The starting design was a 65-residue, three-helix minibinder against a DUF2267 domain-containing protein from Glycomyces.

Target sequence: MNEPAIFRDAIRAVAFGDGATARRIHDDLDEAAHERLFAFAIAVMSVCIEHRFAEDATHEAFRAFANEMREDFRDADPPPKPLAVEVVLRGFAGEDHLLDEIPVEDQTVLRYPLIRKIVADDPELQAGFDGVLDQAEALLEAWAEQEP

Starting binder sequence: MKKEDVALNGELMLLQYLKSKHPDFGKEKIERIRELLKSDDPEDKKEALKVGQEALKDYYENWSN

This is the structural model for those sequences.
């Protein structure tokens, strides 16, 4: 079993709501592997955000999505902060300065809830989730200057 | 939503997370990226991505275990 396959399995478990599998995989990773998985999770979240808001990246759409997340995850510990969700989405849409306005911890804690919510809402992403993972791997490679 | 904005903001979020684990890591490079992102010039966004790539390379070579 290799690390890319393990990371894909971990994120798939998150995306499809398999908390038990996600926890088992996370529990087996050392600190360095957790850090690498974190980077992959940020890439997957980024791809999911790009896909979900490709056609409709308005402030109204972001607010509606944030309200849905608050309701869907009201029992989470901690529950997502709707204003943090809006800031992350607006930052990814090009209002880059907004990401400076909240602590990085309030942004990154959203990575799994965002992946879960976006995938849960979209049967096409569910059916083609391997494609999402492939795009996320390509994004990580671009960040590390591994592209030709 | 623009592909370049997604790439830049994902990378910046990752770099800020890594800095939170290693407070001396990447301070000048992250500040440089933020200044470049205030510009509307596409060349400044390309430069921001390159600075981020350099920071991430430095992290994995010198800071990660």
């Amino acid at each position: 079993m290799n690390e890319p396959a393990i990371f894909r399995d971990a994120i798939r478990a998150v995306a499809f709501g398999d908390g038990a599998t996600a926890r088992r995989i996370h529990d087996d990773l050392d600190e360095a592997a957790h850090e690498r998985l974190f980077a992959f999770a940020i890439a997957v979240m980024s791809v999911c955000i790009e896909h979900r808001f490709a056609e409709d990246a308005t402030h109204e759409a972001f607010r509606a999505f944030a309200n849905e997340m608050r309701e869907d995850f009201r029992d989470a510990d901690p529950p997502p902060k709707p204003l943090a969700v809006e800031v992350v989405l607006r930052g990814f849409a090009g209002e880059d300065h907004l990401l400076d306005e909240i602590p990085v911890e309030d942004q990154t804690v959203l990575r799994y809830p965002l992946i879960r919510k976006i995938v849960a809402d979209d049967p096409e992403l569910q059916a083609g989730f391997d494609g999402v993972l492939d795009q996320a791997e390509a994004l990580l490679e671009a960040w590390a200057e591994q592209e030709p | 939503m623009k592909k370049e904005d997604v790439a830049l903001n994902g990378e910046l979020m990752l770099l800020q997370y890594l800095k939170s684990k290693h407070p001396d890591f990447g301070k000048e490079k992250i500040e440089r990226i933020r200044e470049l992102l205030k510009s509307d010039d596409p060349e400044d966004k390309k430069e921001a991505l390159k600075v981020g790539q350099e920071a991430l390379k430095d992290y994995y070579e010198n800071w990660s275990n």

Helix 1 supplied most of the interface, setting binder M13 against a largely hydrophobic target patch around I42 and F92. Binder M1 nestled among target I49, F53 and F62. Helix 2 reached target D96 and D100, while helix 3 met target W143 and E35. All structures and binding effects described here, however plausible, are predictions rather than measurements.

## Variant 1: K3->H, V6->W, R34->V, Y59->K

Binder K3 grazed target E50, and V6 lay against target S46, E50 and F92. Binder R34 formed a salt bridge with target D100, and Y59 hydrogen-bonded to target E35. Once these substitutions were made, the binder was predicted to bind far more loosely than the starting design, which remained the current lead.

No reliable placement on the target emerged. Crowding by tryptophan and loss of polar contacts were plausible causes, but could not be separated.

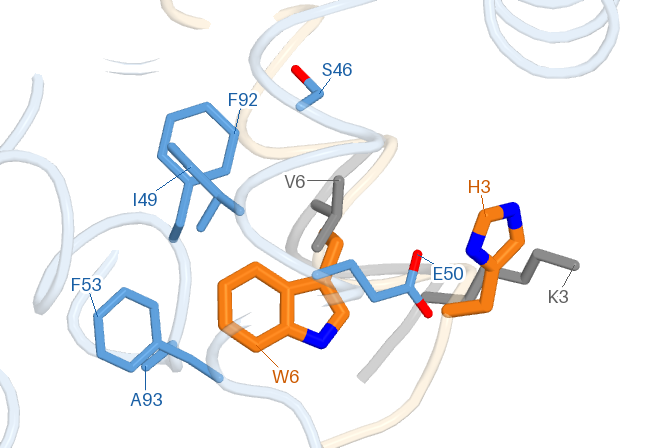
V6->W and K3->H near target S46, E50 and F92, with old side chains gray, new ones orange and target residues blue. Here and below, any dashes link polar atoms that lie close in one sampled model; the discussion ignores those that don't recur across predictions.

## Variant 2: A7->G, N9->Y, M13->F, W63->Y

Binder A7 made a backbone hydrogen bond to target W143, and N9 hydrogen-bonded to target G91 and D96. Binder M13 touched target I42, M45, V88, F92, Q107 and T108, while binder W63 had no lasting partner. The variant showed improved predicted binding and became the current lead.

Binder F13 kept the same neighbours, G7 kept the backbone bond, and Y63 stayed free. Y9 gave up the hydrogen bonds and rested against target F92, G94 and D96. The rings at 9 and 13 may have filled the interface better, though no substitution was tested alone.

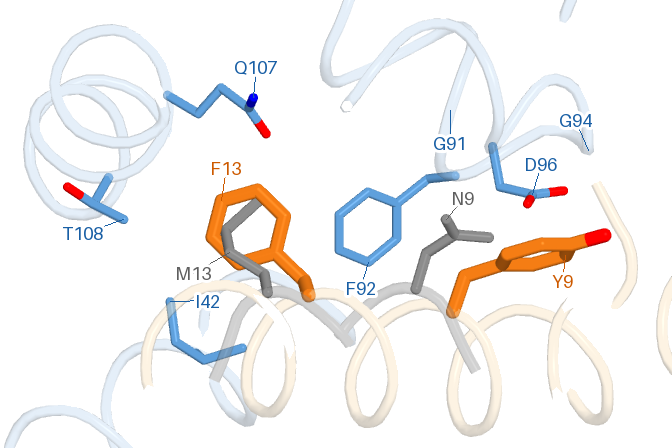
M13->F and N9->Y with target I42, F92, G94, D96 and T108.

## Variant 3: K3->N, L18->Q, S20->A, Y60->Q

Binder K3 touched target E50 and S20 touched target V104, while binder L18 and Y60 only brushed target E35. Carrying these substitutions, the binder was modelled to bind far worse than the current lead.

Binder N3 and A20 kept their partners, but neither glutamine engaged the target. Binder Y59 lost its packing against target E35 and S64 its hydrogen bond there, suggesting that this edge had loosened.

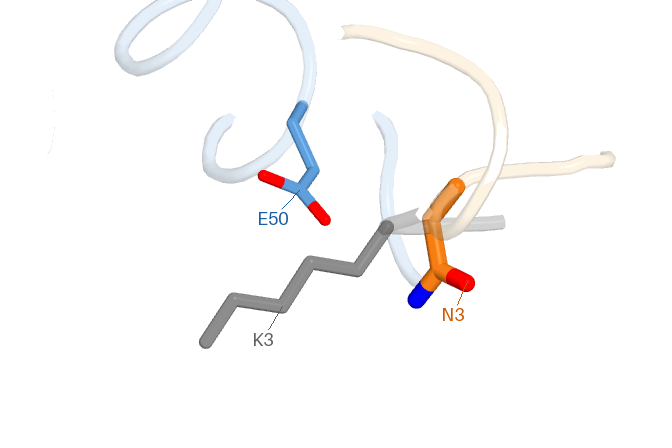
K3->N beside target E50.

## Variant 4: E11->Q

Binder E11 lay against target W143. The predicted effect on affinity was beneficial, and the variant became the current lead.

Q11 kept that contact and added a hydrogen bond to the W143 backbone. Unlike glutamate, glutamine can donate such a bond, which apparently outweighed losing the one between binder S64 and target E35.

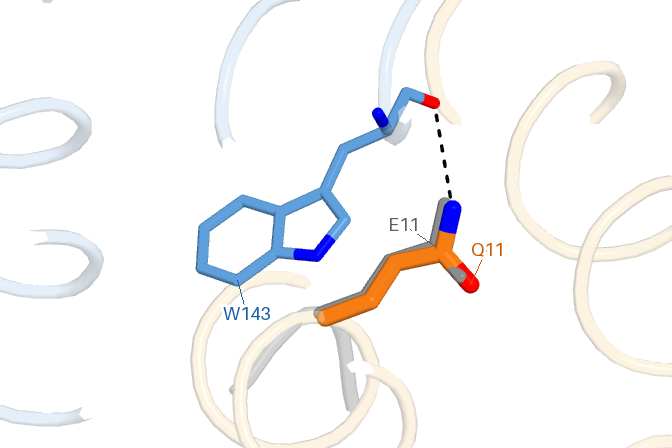
E11->Q beside target W143.

## Variant 5: Y59->S

Binder Y59 both leaned on and hydrogen-bonded to target E35. Swapping in serine left a far weaker predicted binder than the current lead.

S59 made neither contact. Serine retains a hydroxyl, but probably could not reach E35 without the length of the ring.

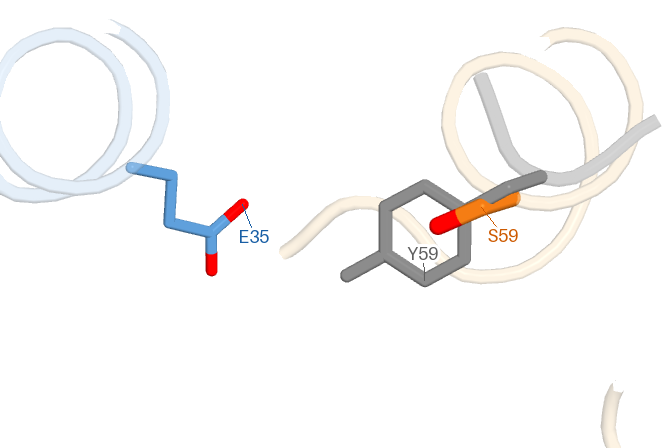
Y59->S beside target E35.

## Variant 6: Y9->F

Binder Y9 rested against target F92, G94 and D96. With phenylalanine in place, the binder was expected to bind about as before, and the current lead stayed.

F9 touched the same residues, suggesting that the hydroxyl contributed little.

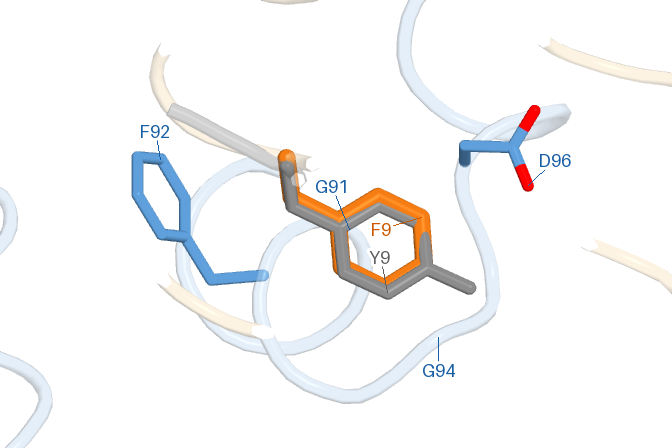
Y9->F with target G91, F92, G94 and D96.

## Variant 7: G10->F, Q11->L, L14->M, Q53->N

Binder G10 skimmed target I42, S46, F92 and W143, and binder L14 touched target F38, A39 and W143. Binder Q11 hydrogen-bonded to the target backbone at W143, and Q53 did so at A142 and E145. The variant showed greatly reduced computed binding and was dropped.

Binder F10 reached target I42, A43, L139 and L140, and M14 traded target W143 for I42. Binder L11 and N53 disengaged, and even M1 lost contacts. A ring at position 10 may have wedged the helix away, although the other substitutions could also have been responsible.

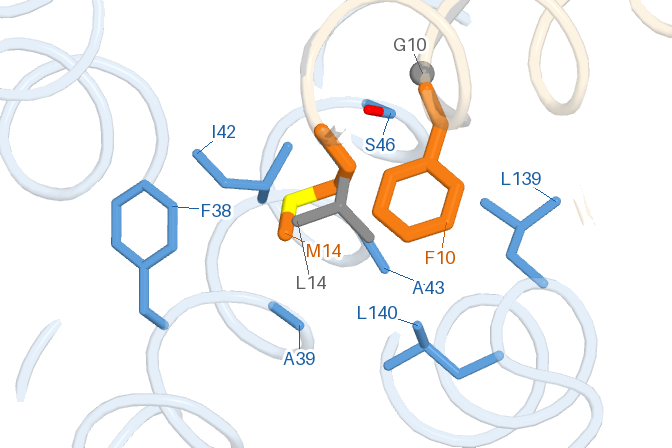
G10->F and L14->M with target F38, A39, I42, L139 and L140.

## Variant 8: L14->V

Binder L14 sat among target F38, A39 and W143. Carrying valine, the binder was predicted to bind much like the current lead, which was retained.

V14 exchanged target F38 for I42, while binder F13 picked up F38 and released target M45. The hydrophobic patch seemed able to repack around a smaller side chain.

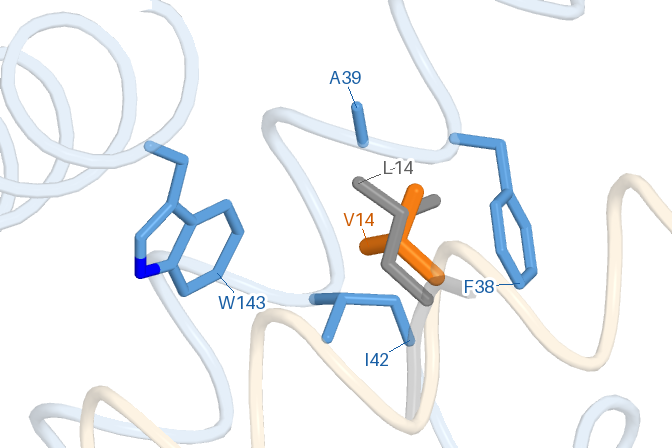
L14->V with target F38, A39, I42 and W143.

## Variant 9: Q16->L

Binder Q16 lay against target L99. The computed effect on affinity was favorable, making this variant the current lead.

L16 met the same target leucine, probably as a better hydrophobic match. Hydrogen bonds also appeared from binder R34 to the target D96 backbone and from binder S64 to target E35.

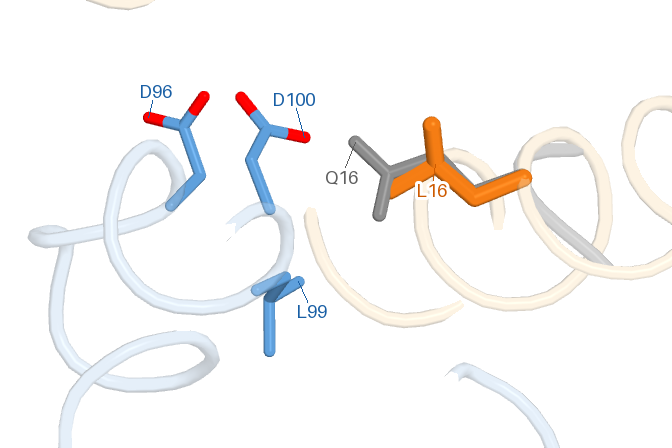
Q16->L with target D96, L99 and D100.

## Variant 10: Q53->R

Binder Q53 hydrogen-bonded to the backbone of target A142 and touched W143 and E145 beside it. Swapping in arginine left an about equally good predicted binder, so Q53 stayed.

R53 added a hydrogen bond to the target E145 backbone and a salt bridge with target E147. The cost of desolvating and ordering arginine may have cancelled these gains.

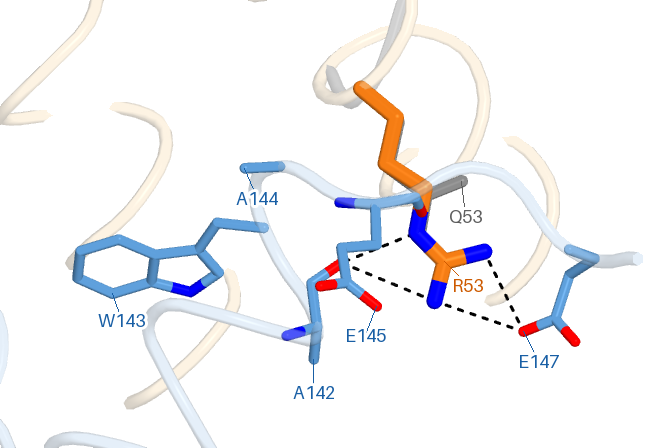
Q53->R with target A142, W143, E145 and E147.

## Variant 11: Y9->K

The ring of binder Y9 covered target F92, G94 and D96. Once lysine replaced it, the binder was modelled to bind more loosely, and the current lead stood.

K9 formed a salt bridge with D96 but lost G94, and binder R34 lost its bond to the D96 backbone. Charge pairing apparently could not replace the broad surface of tyrosine or phenylalanine.

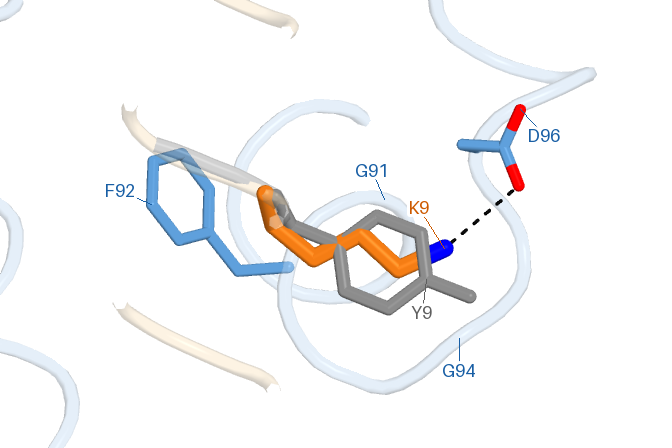
Y9->K with target G91, F92, G94 and D96.

## Variant 12: G7->Y

Binder G7 hydrogen-bonded through its backbone to target W143. The variant showed essentially unchanged predicted binding and was not kept.

Y7 preserved that bond and reached target S46, V47, E50 and L139. However, binder V6 lost target S46 and F92, and binder Y17 lost target V104, so gains and losses may have balanced.

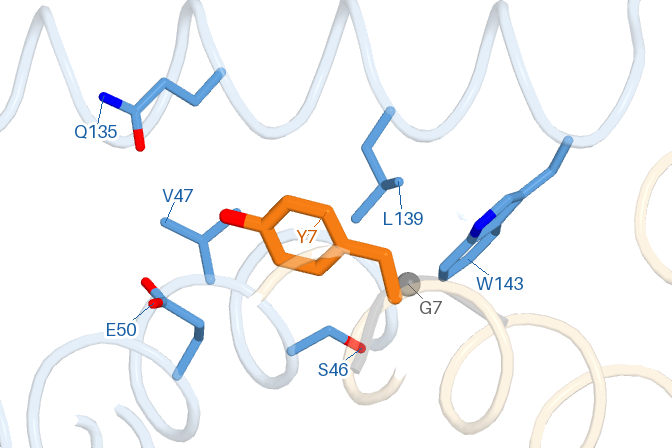
G7->Y with target S46, V47, E50, L139 and W143.

## Variant 13: G10->E

Binder G10 made only glancing contact with target I42, S46, F92 and W143. Carrying glutamate, the binder was expected to bind far worse than the current lead.

E10 hydrogen-bonded to S46 and pressed against F92 and W143, while binder M1 lost target I49, F53 and F62. Added bulk and a buried charge probably both suited this tight, largely nonpolar spot poorly.

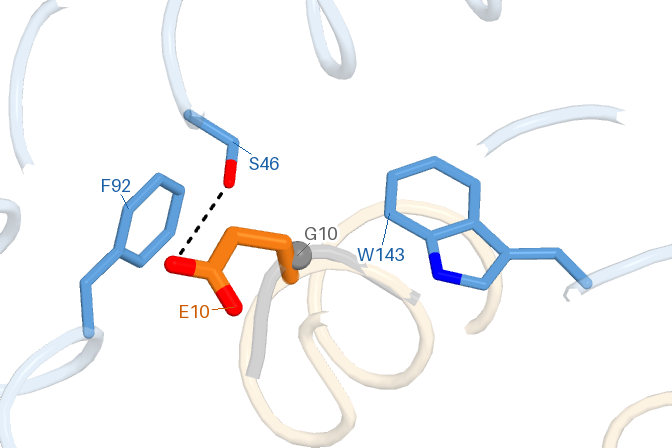
G10->E with target S46, F92 and W143.

## Variant 14: L16->M

Binder L16 contacted target L99. No appreciable effect on affinity was expected, and the current lead kept leucine.

M16 held the same contact, consistent with either hydrophobic side chain serving here.

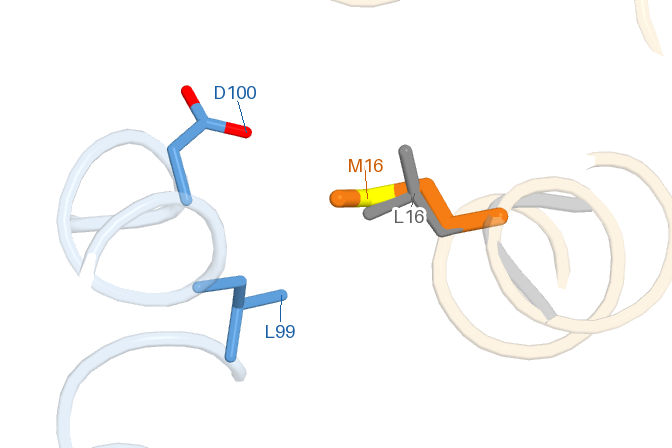
L16->M with target L99 and D100.

## Variant 15: K2->R, F13->T, L14->W, Y59->N

Binder K2 grazed target E50, and F13 filled the patch around target I42 and F92. Binder L14 touched target F38, A39 and W143, and binder Y59 bonded to target E35. Swapping in all four left a far weaker predicted binder than the current lead.

Binder T13 retained only target I42, W14 traded target F38 for L140, and binder R2 and N59 found no stable partner. Shortening Y59 had been costly alone in variant 5, and emptying the hydrophobic patch likely added to the damage.

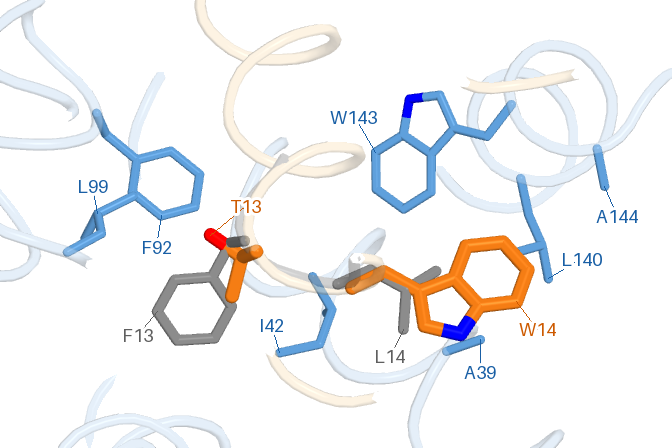
F13->T and L14->W with target A39, I42, F92, L140 and W143.

## Variant 16: K3->R

Binder K3 lay alongside target E50. With arginine installed, the binder was predicted to bind about as before, leaving the current lead unchanged.

R3 gained a salt bridge with E50, perhaps worth little in competition with water.

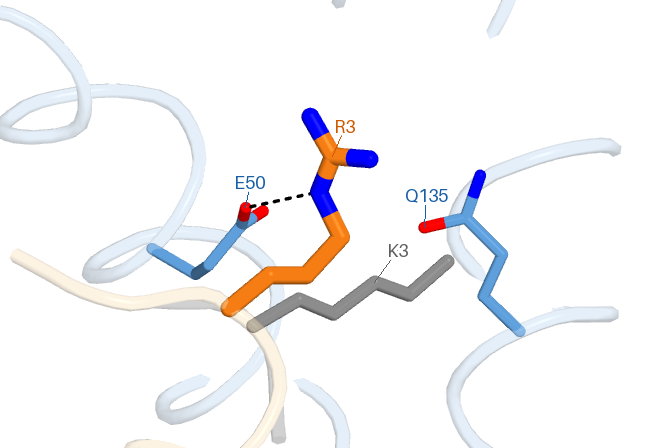
K3->R with target E50 and Q135.

## The final design and what the target favors

The best design was variant 9, carrying A7->G, N9->Y, E11->Q, M13->F, Q16->L and W63->Y. Its interface was modelled with confidence, and its predicted binding was far better than that of the starting design.

Final binder sequence: MKKEDVGLYGQLFLLLYLKSKHPDFGKEKIERIRELLKSDDPEDKKEALKVGQEALKDYYENYSN

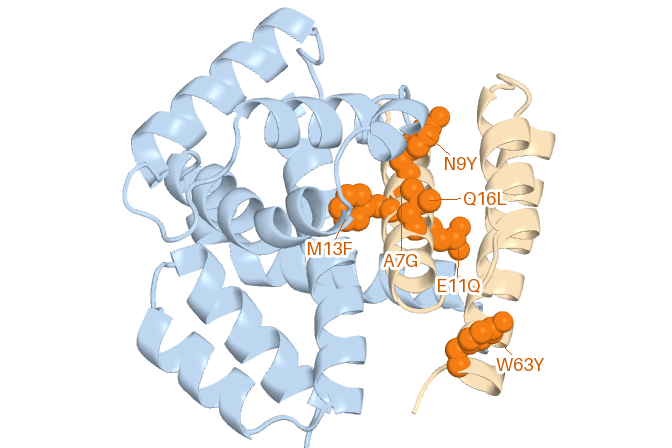
The final complex, with the target pale blue, the binder pale orange and side chains that differ from the start as orange spheres.

The predictions favored a closely seated helix 1 with a hydrophobic face. On the binder, that meant an aromatic ring at 9, leucine or valine at 14, and leucine or methionine at 16. F13 occupied the patch around target I42 and F92, though its contribution was never isolated. The best-supported polar contacts joined binder Q11 to the target W143 backbone and binder Y59 to target E35. Binder M1, R34 and Q53 supplied further contacts.

The predictions argued against shortening binder Y59, placing lysine at 9, or replacing G10 with glutamate or, less certainly, a bulky ring. Extra salt bridges from 3 and 53 and a larger side chain at 7 brought no clear predicted gain, so additional contacts alone were a poor guide to improvement.